The target is the ribonuclease VapC from Planctomycetota.

Target sequence: MLVYLDSVICIYAVEGAPSFQARARARLAKAVAAKGIPVISDLTWLECRFKPIRLRDAVGLAEMEAFLNSSDVLRAPITTTVFERACQIRARHNFRLADALHLAAAIEPGCDLFLTNDHRLGKFPDIAVEVLG

Starting minibinder: MTPDEILESLLARAKEEGMTPEEAAEELARLLARYPPREQIKLAYMFQHAYVRAGYSHEEGQRVMEAFLAVLARQ

Predicted starting complex, target first:
């Protein structure tokens, strides 16, 4: 089972307010206990690191990179095919560009679940979407 | 042999024989050829994950996946 993590789920797990962090961590632990593989993409790498870099938060950046570089996490590429799929998703559903890219990056490797906190993505039909929280 | 057993067996061989990522990818493609292409792609990503968990770098895992996809495209 491949479980794609929207960037916000990663951010919550590493640096979220205590209640959001606890829920994100609990859900990830449940997935891993059930032999699920957390999946991120190159976009996740960008979005999770942008703010610590801008704020010169070396400790926060190191903690985020430790999570994203974990051998427990599968990194899927953002390819030309992902961009093409994202274009179609955005055209059909009028999602934000980043959301369309995440959904496309989850579909290409065959992820079984897309984990997000955004209820607006919950009705997307081409992959199972679970809204945390 | 289940898909999981195939992936575990190849991982063990890759370590024992000192396969390069590209060599592992060629063998992976051979072993997965009997599955539908979408299933092959998903199983290859699962292999990439197991490969990195076994101590290979993320970069080496990406090389496996890139080489696998190149083999699949030539089919």
């Amino acid at each position: 089972m491949l479980v794609y993590l929207d960037s916000v789920i990663c951010i919550y797990a590493v640096e979220g307010a205590p209640s959001f962090q606890a829920r994100a961590r609990a859900r990830l632990a449940k997935a891993v206990a059930a032999k699920g593989i957390p999946v991120i993409s190159d976009l996740t790498w960008l979005e999770c690191r942008f703010k610590p870099i801008r704020l010169r938060d070396a400790v926060g950046l190191a903690e985020m990179e430790a999570f994203l570089n974990s051998s427990d996490v599968l990194r899927a590429p953002i390819t030309t095919t992902v961009f093409e799929r994202a274009c179609q998703i955005r055209a059909r559903h009028n999602f934000r560009l980043a959301d369309a890219l995440h959904l496309a990056a989850a579909i290409e490797p065959g992820c079984d679940l897309f984990l997000t906190n955004d209820h607006r993505l919950g009705k997307f039909p081409d992959i199972a979407v679970e809204v945390l929280g | 042999m289940t898909p999981d057993e195939i992936l575990e067996s190849l991982l063990a061989r890759a370590k024992e024989e000192g396969m390069t990522p590209e060599e592992a990818a060629e063998e992976l493609a051979r072993l997965l050829a009997r599955y539908p292409p979408r299933e092959q792609i998903k199983l290859a990503y699962m292999f990439q994950h197991a490969y990195v968990r076994a101590g290979y770098s993320h970069e080496e895992g990406q090389r496996v996946m890139e080489a696998f996809l190149a083999v699949l495209a030539r089919q």

Every structure and binding outcome here is a computed prediction, with no affinity measurement behind it.

## Round 1: K42L

What is your call on the binder mutation K42L: keep, cut, or indifferent? Cut; predicted binding worsens sharply.

K42, on helix 3, rests against the target's L2 and forms a salt bridge with its D112. With leucine there, the binder has no reliable placement. Leucine is hydrophobic enough to suit L2 but cannot pair with an aspartate, so the lost charge is the likely problem. The starting design remains the template, the best design so far and the one each round mutates.

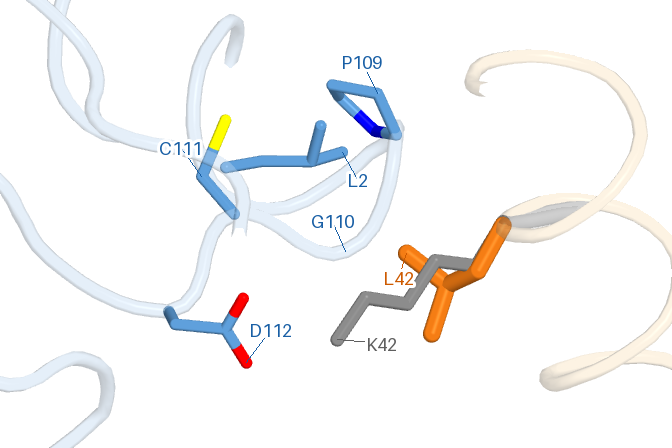
K42L overlaid on the template's pose near the target's L2 and D112, with the old side chain gray, the new one orange and target residues blue. In every panel, a dashed line is a polar contact in that particular model; the text goes by what most predictions agree on, which may be fewer bonds.

## Round 2: H49Y

Would you say H49Y pushes the binder's affinity up or down? Up, the prediction says.

On helix 3, H49 lies against the target's I37 and L74. Tyrosine keeps both and also reaches D72 and V73, so its larger aromatic side chain probably covers this mostly hydrophobic patch better. Other contacts shift too: the binder's M46 meets I37, and its R38 no longer sits near the target's similarly charged R85. H49Y joins the template.

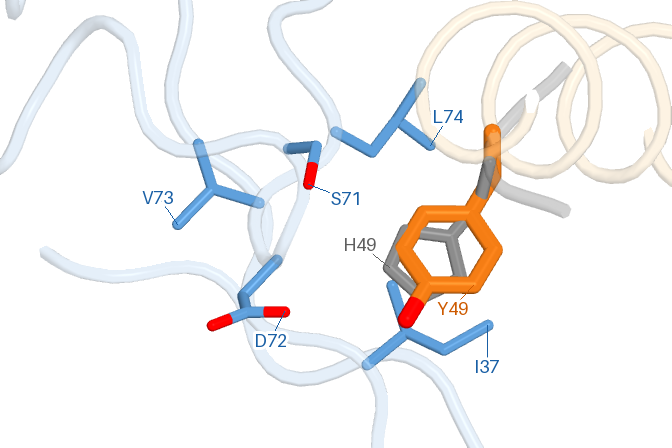
H49Y beside the target's I37, D72, V73 and L74.

## Round 3: Y49H, V52A, E66Y

If the binder carried Y49H, V52A and E66Y, would its binding get stronger? No, it is predicted to weaken greatly, so the template stands.

No dependable complex emerges. Y49H undoes the previous gain, and V52A shortens a side chain that touched the target's S71. On helix 4, E66Y removes a negative charge near the target's D42, which might seem helpful, but any benefit is hidden in the combined result.

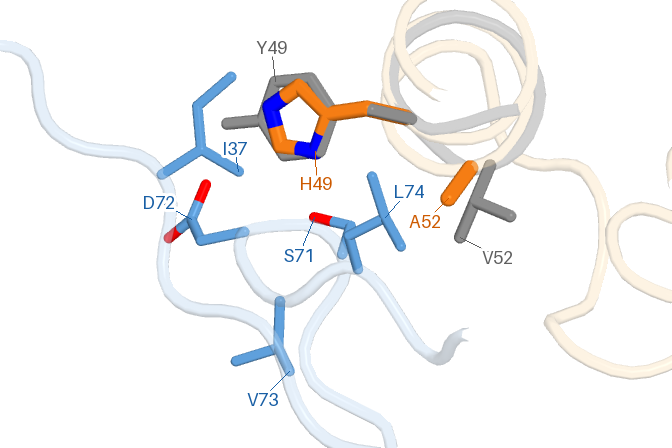
Y49H and V52A near the target's I37, S71 and L74.

## Round 4: Y49L

If we swap in Y49L, does the binder hold the target any differently? Yes, its predicted hold loosens, and tyrosine stays.

Leucine still touches the target's I37 and D72 but loses V73 and L74. Hydrophobicity alone seems insufficient here; the patch appears to need the reach and broad face of tyrosine.

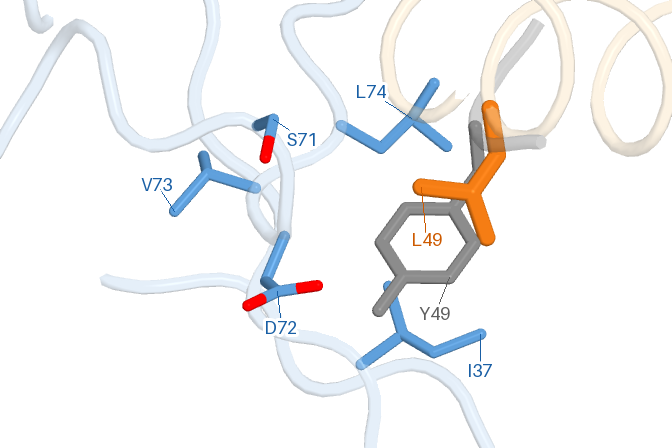
Y49L against the target's I37, D72, V73 and L74.

## Round 5: P21A, P37R, M65Q

Should P21A, P37R and M65Q be kept or cut, or do they make no difference? Cut; modelled binding is far worse.

The variant finds no convincing position on the target. M65, on helix 4, lay against the target's P77, and glutamine is a more polar partner for that ring. The binder's P21 and P37 had no lasting target contact, but they sit at the starts of helices 2 and 3 and may help shape the fold. Either kind of change could be responsible.

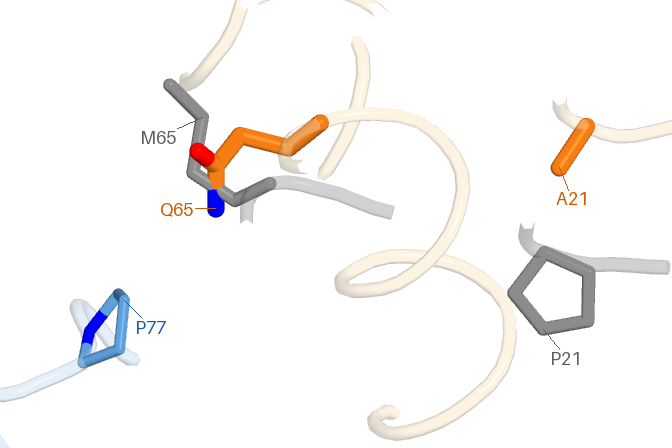
M65Q and P21A, with the target's P77.

## Round 6: Y45F, R53D, L69H

In your opinion, do Y45F, R53D and L69H raise or lower affinity? They lower predicted affinity steeply and are dropped.

Y45, on helix 3, spanned the target's L74, A76, E108 and P109; phenylalanine preserves its ring without the hydroxyl. L69, on helix 4, only grazed the target. R53D turns the salt-bridge partner of the target's D72 into a like charge, making it the most obvious suspect, though it is not tested alone and the binding arrangement is too uncertain to inspect.

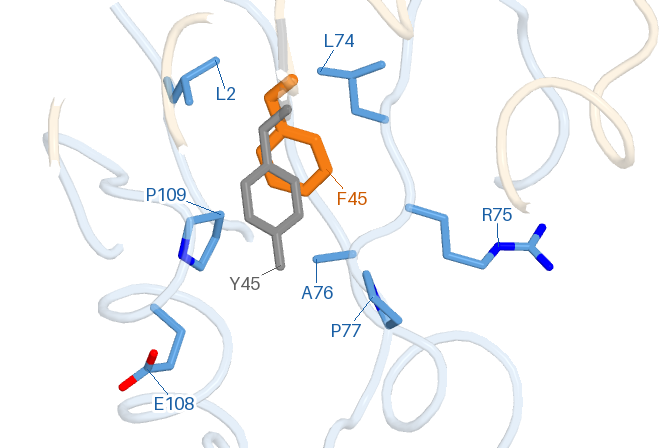
Y45F among the target's L74, A76, E108 and P109.

## Round 7: M46I, M65R

Would a binder with M46I and M65R bind more strongly? Yes, it is expected to, and both enter the template.

Each new residue keeps its predecessor's partner: I46, on helix 3, touches the target's I37, and R65 touches its P77. Isoleucine is a natural hydrophobic match, and arginine's long stem can lie along a proline ring. The binder's K42 regains a contact with L2, while its Y45 loses L74 and E108. These shifts do not clearly explain the gain or show which mutation supplies it.

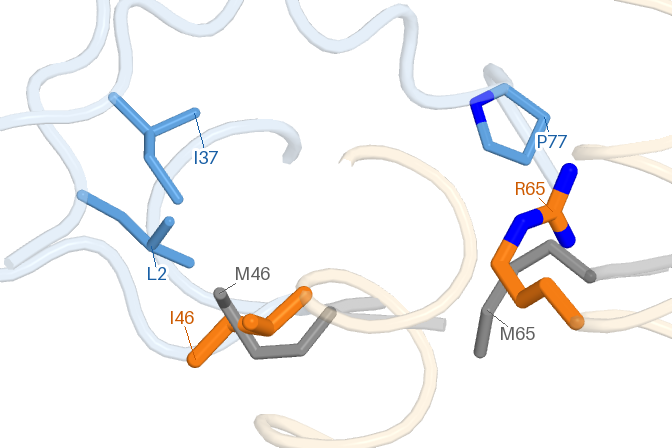
M46I and M65R with the target's I37 and P77.

## Round 8: R38P, Y45E, Q48Y

Does swapping in R38P, Y45E and Q48Y change the binder's grip? Yes, the computed grip is far weaker, and the template is unchanged.

All three alter helix 3 contacts. R38 hydrogen-bonded to the target's backbone at I107 and E108, which proline cannot do. Y45 covered the target's A76 and P109, nonpolar partners ill suited to glutamate. Q48 touched the target's L74 and hydrogen-bonded to the backbone of R75, a fit tyrosine may be too bulky to reproduce. With no trustworthy model of the complex, these remain inferences.

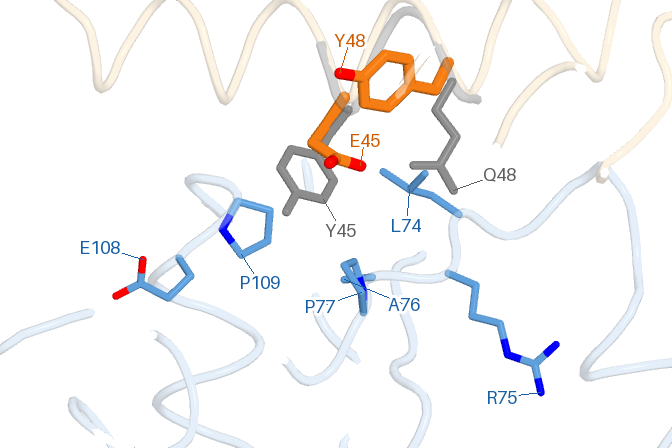
Y45E and Q48Y near the target's L74, R75, A76 and P109.

## Round 9: K42N, Q48Y, Y49M

How would you call K42N, Q48Y and Y49M: keep, cut, or indifferent? Cut; predicted binding falls a long way.

Asparagine lacks the charge that paired K42 with the target's D112, Q48Y replaces the amide that bonded to the target's backbone, and methionine offers no ring to its I37 and L74. The binder cannot be placed with any certainty, and any of these losses could contribute.

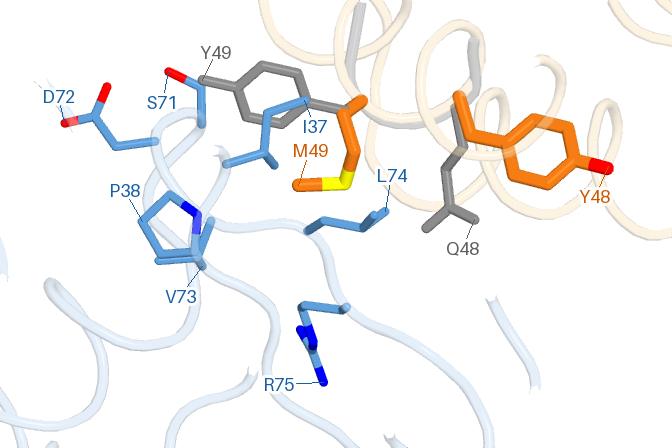
Y49M and Q48Y superimposed on the template's pose by the target's I37, L74 and R75.

## Round 10: E39R, Q62E, R74A

Which way do you think E39R, Q62E and R74A move affinity? Up, according to the model, and all three are carried forward.

Binder positions 39, on helix 3, and 74, on helix 4, make no persistent target contact before or after. Q62E puts a negative charge near the target's R75, a plausible attraction, although the residue only brushes it in either form. The binder's Y45 also recovers its contact with the target's L74. No single mutation can be credited.

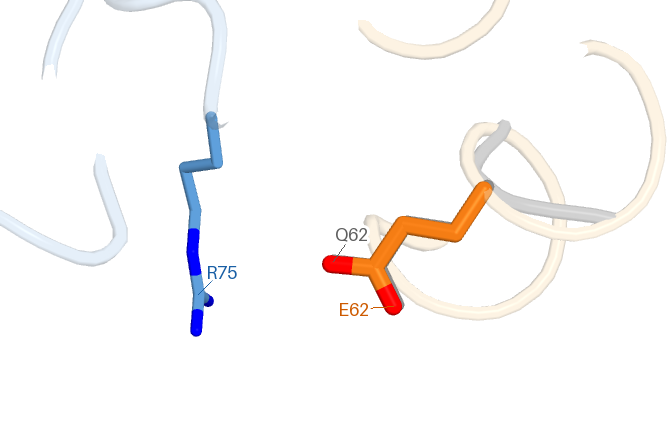
Q62E next to the target's R75.

## Round 11: Y49R

If the binder carried Y49R, would it bind more tightly? No, predicted binding weakens greatly, so tyrosine remains.

Arginine reaches the target's I37, D72 and L74 and even adds a hydrogen bond to the D72 backbone. But it loses V73, the binder's Q48 slips off L74, and its H58, on helix 4, loses a hydrogen bond to the target's backbone at S70. A flexible, charged side chain seems a poor substitute for the ring, even with a new bond.

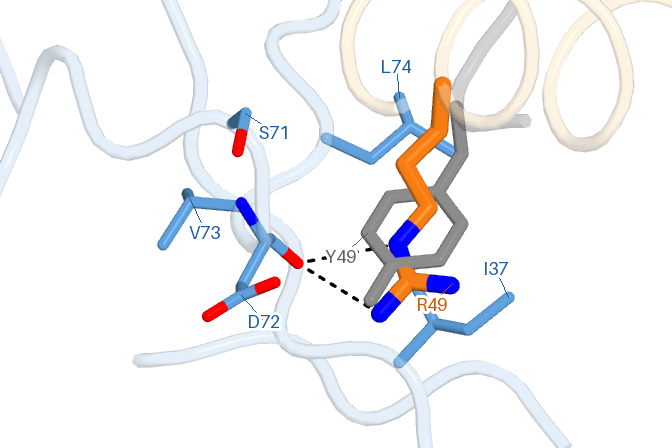
Y49R beside the target's I37, D72, V73 and L74.

## Round 12: Q48T, Y49E, R65K

With Q48T, Y49E and R65K swapped in, does the binder hold on differently? Yes, it is predicted to lose much of its hold, and none is retained.

No credible docked structure results. Threonine may be too short for Q48's bond to the target's R75 backbone, and glutamate would bring negative charge to a hydrophobic patch bordered by the target's D72. R65K looks milder, but its effect cannot be separated.

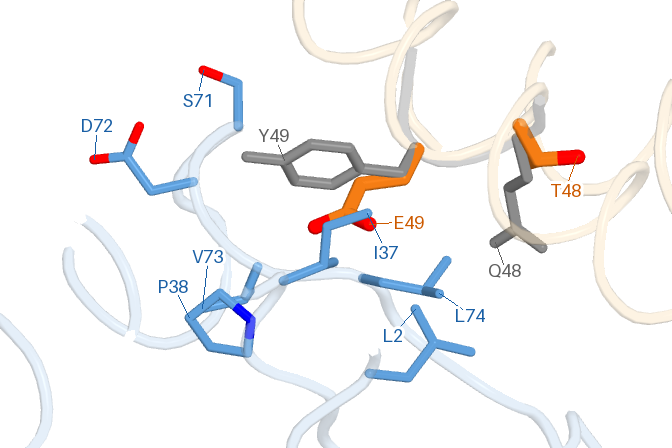
Y49E and Q48T laid over the template's pose near the target's I37, D72 and L74.

## Round 13: A12R, K15R, R65I

Keep, cut, or indifferent for A12R, K15R and R65I? Cut; computed binding is much poorer.

Only R65 had a stable target contact, with P77, and a short, branched isoleucine may fit there less well than methionine or arginine. The other mutations lie on helix 1 and could act through the fold. The variant's placement is unreliable, and the contacts leave the cause open.

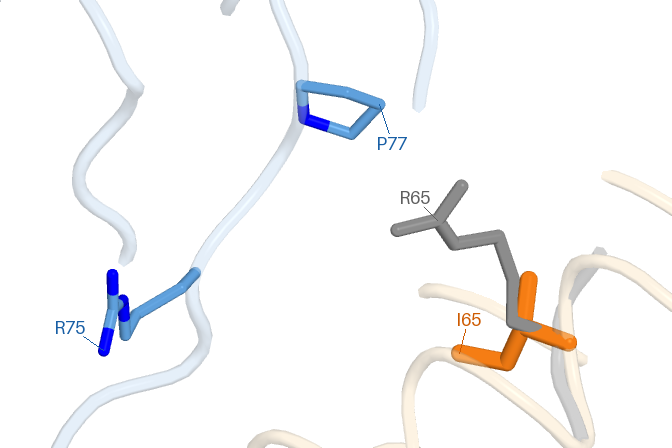
R65I overlaid on the template's pose beside the target's R75 and P77.

## Round 14: I41M, Y49K, R65E

Do you expect I41M, Y49K and R65E to push affinity up or down? Far down, in the prediction, so the template stays.

I41, on helix 3, only skimmed the target's E108. Y49K puts a flexible positive side chain where arginine already fared badly, and R65E reverses the charge beside the target's P77. The lost ring is a likely contributor, but there is no well-defined complex in which to check.

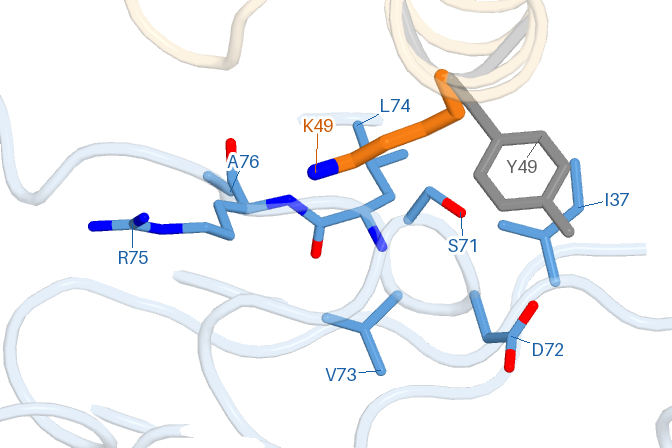
Y49K superimposed on the template's pose by the target's I37, D72, V73 and L74.

## Round 15: R53K

Would R53K make binding stronger? No, predicted binding stays about the same, and the template keeps arginine.

Lysine preserves both the contact with the target's S71 and the salt bridge to its D72. This helix 3 position appears to accept either long, positive side chain.

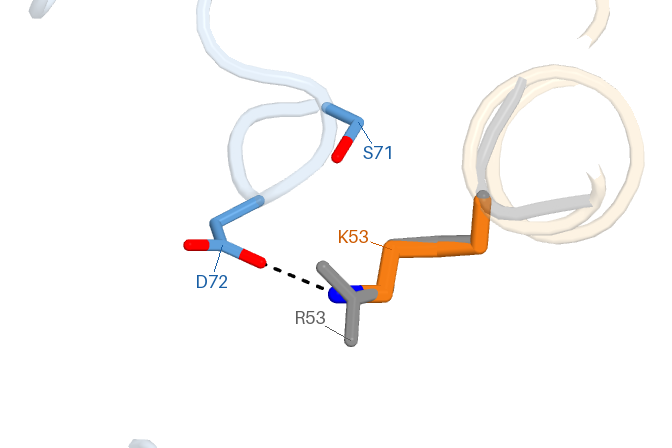
R53K with the target's S71 and D72.

## Round 16: K42H, I46M, Y49H

If we swap in K42H, I46M and Y49H, does the hold change? Yes, the modelled hold is far looser, and all three are discarded.

H42 touches the target's L2 and hydrogen-bonds to its backbone at P109 and G110, but the D112 salt bridge disappears. M46 keeps the target's I37 and adds L2. H49 bonds to the target's D72 backbone but misses V73. The added contacts apparently cannot make up for losing the charge pair and the larger ring.

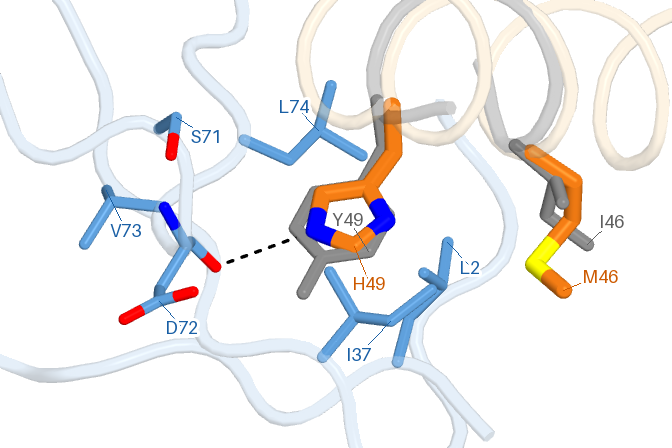
Y49H and I46M near the target's L2, I37, D72 and L74.

## Round 17: I41R, Y49H, V52L

What is your verdict on I41R, Y49H and V52L: keep, cut, or indifferent? Cut; predicted binding drops heavily.

R41, like isoleucine, hardly reaches the target's E108, and H49 again misses its V73. L52 only brushes the target's S71 and V73, whereas valine sat against S71. The binder's K42 and H58 also lose hydrogen bonds to the target's backbone at G110 and S70, respectively, suggesting that the whole binder sits less snugly.

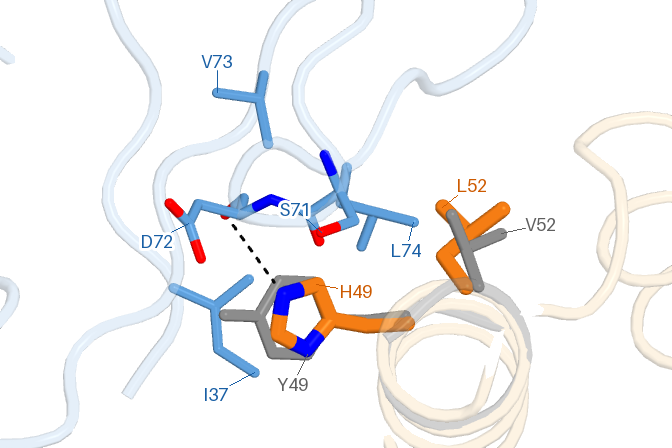
Y49H and V52L by the target's I37, S71, V73 and L74.

## Round 18: A67N, L69E, V71I

Would you guess that A67N, L69E and V71I send affinity up or down? Up, by the prediction, and all three join the template.

These helix 4 positions have no consistent target contact before or after. Elsewhere, the binder's E62 now forms a salt bridge with the target's R75, and its K42 settles against G110. The mutations may adjust how the helix sits, but the contacts do not reveal how, or which one matters.

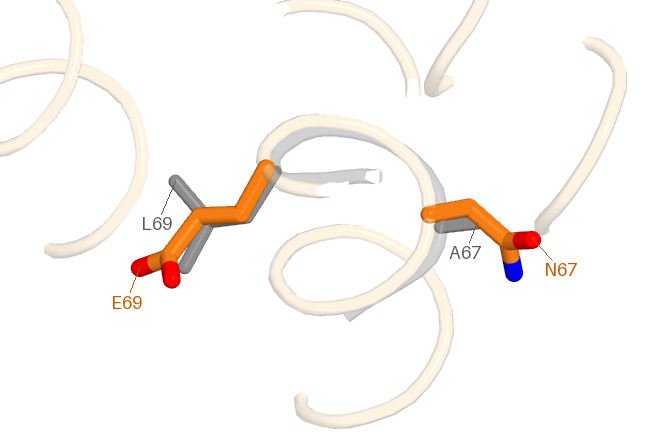
A67N and L69E, with no target residue near enough to draw.

## What this target wants

The best design comes from round 18 and is predicted to bind far better than the start, with a confidently modelled interface. It carries E39R, M46I, H49Y, Q62E, M65R, A67N, L69E, V71I and R74A.

Final sequence: MTPDEILESLLARAKEEGMTPEEAAEELARLLARYPPRRQIKLAYIFQYAYVRAGYSHEEGERVRENFEAILAAQ

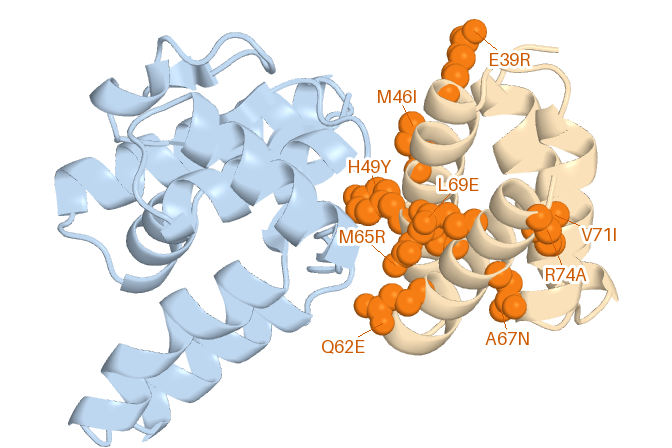
The final complex, with the target pale blue, the binder pale orange and side chains that differ from the start as orange spheres.

The predictions favor a binder whose helix 3 covers the target's hydrophobic surface around I37, L74 and P109. The clearest preference is for tyrosine at 49, which beats histidine, leucine and arginine. Positive side chains flank it: lysine at 42 for the target's D112, and arginine or lysine at 53 for its D72.

Less directly tested are the binder's nonpolar contacts from Y45, I46 and V52, and the hydrogen bonds that its R38, Q48 and H58 make to the target's backbone. On helix 4, the favored design offers glutamate at 62 to the target's R75 and a long side chain at 65 to its P77.

The predictions argue against removing the charge at 42, replacing the tyrosine at 49 even for an extra hydrogen bond and, more tentatively, putting an acid at 53 or changing several interface residues at once.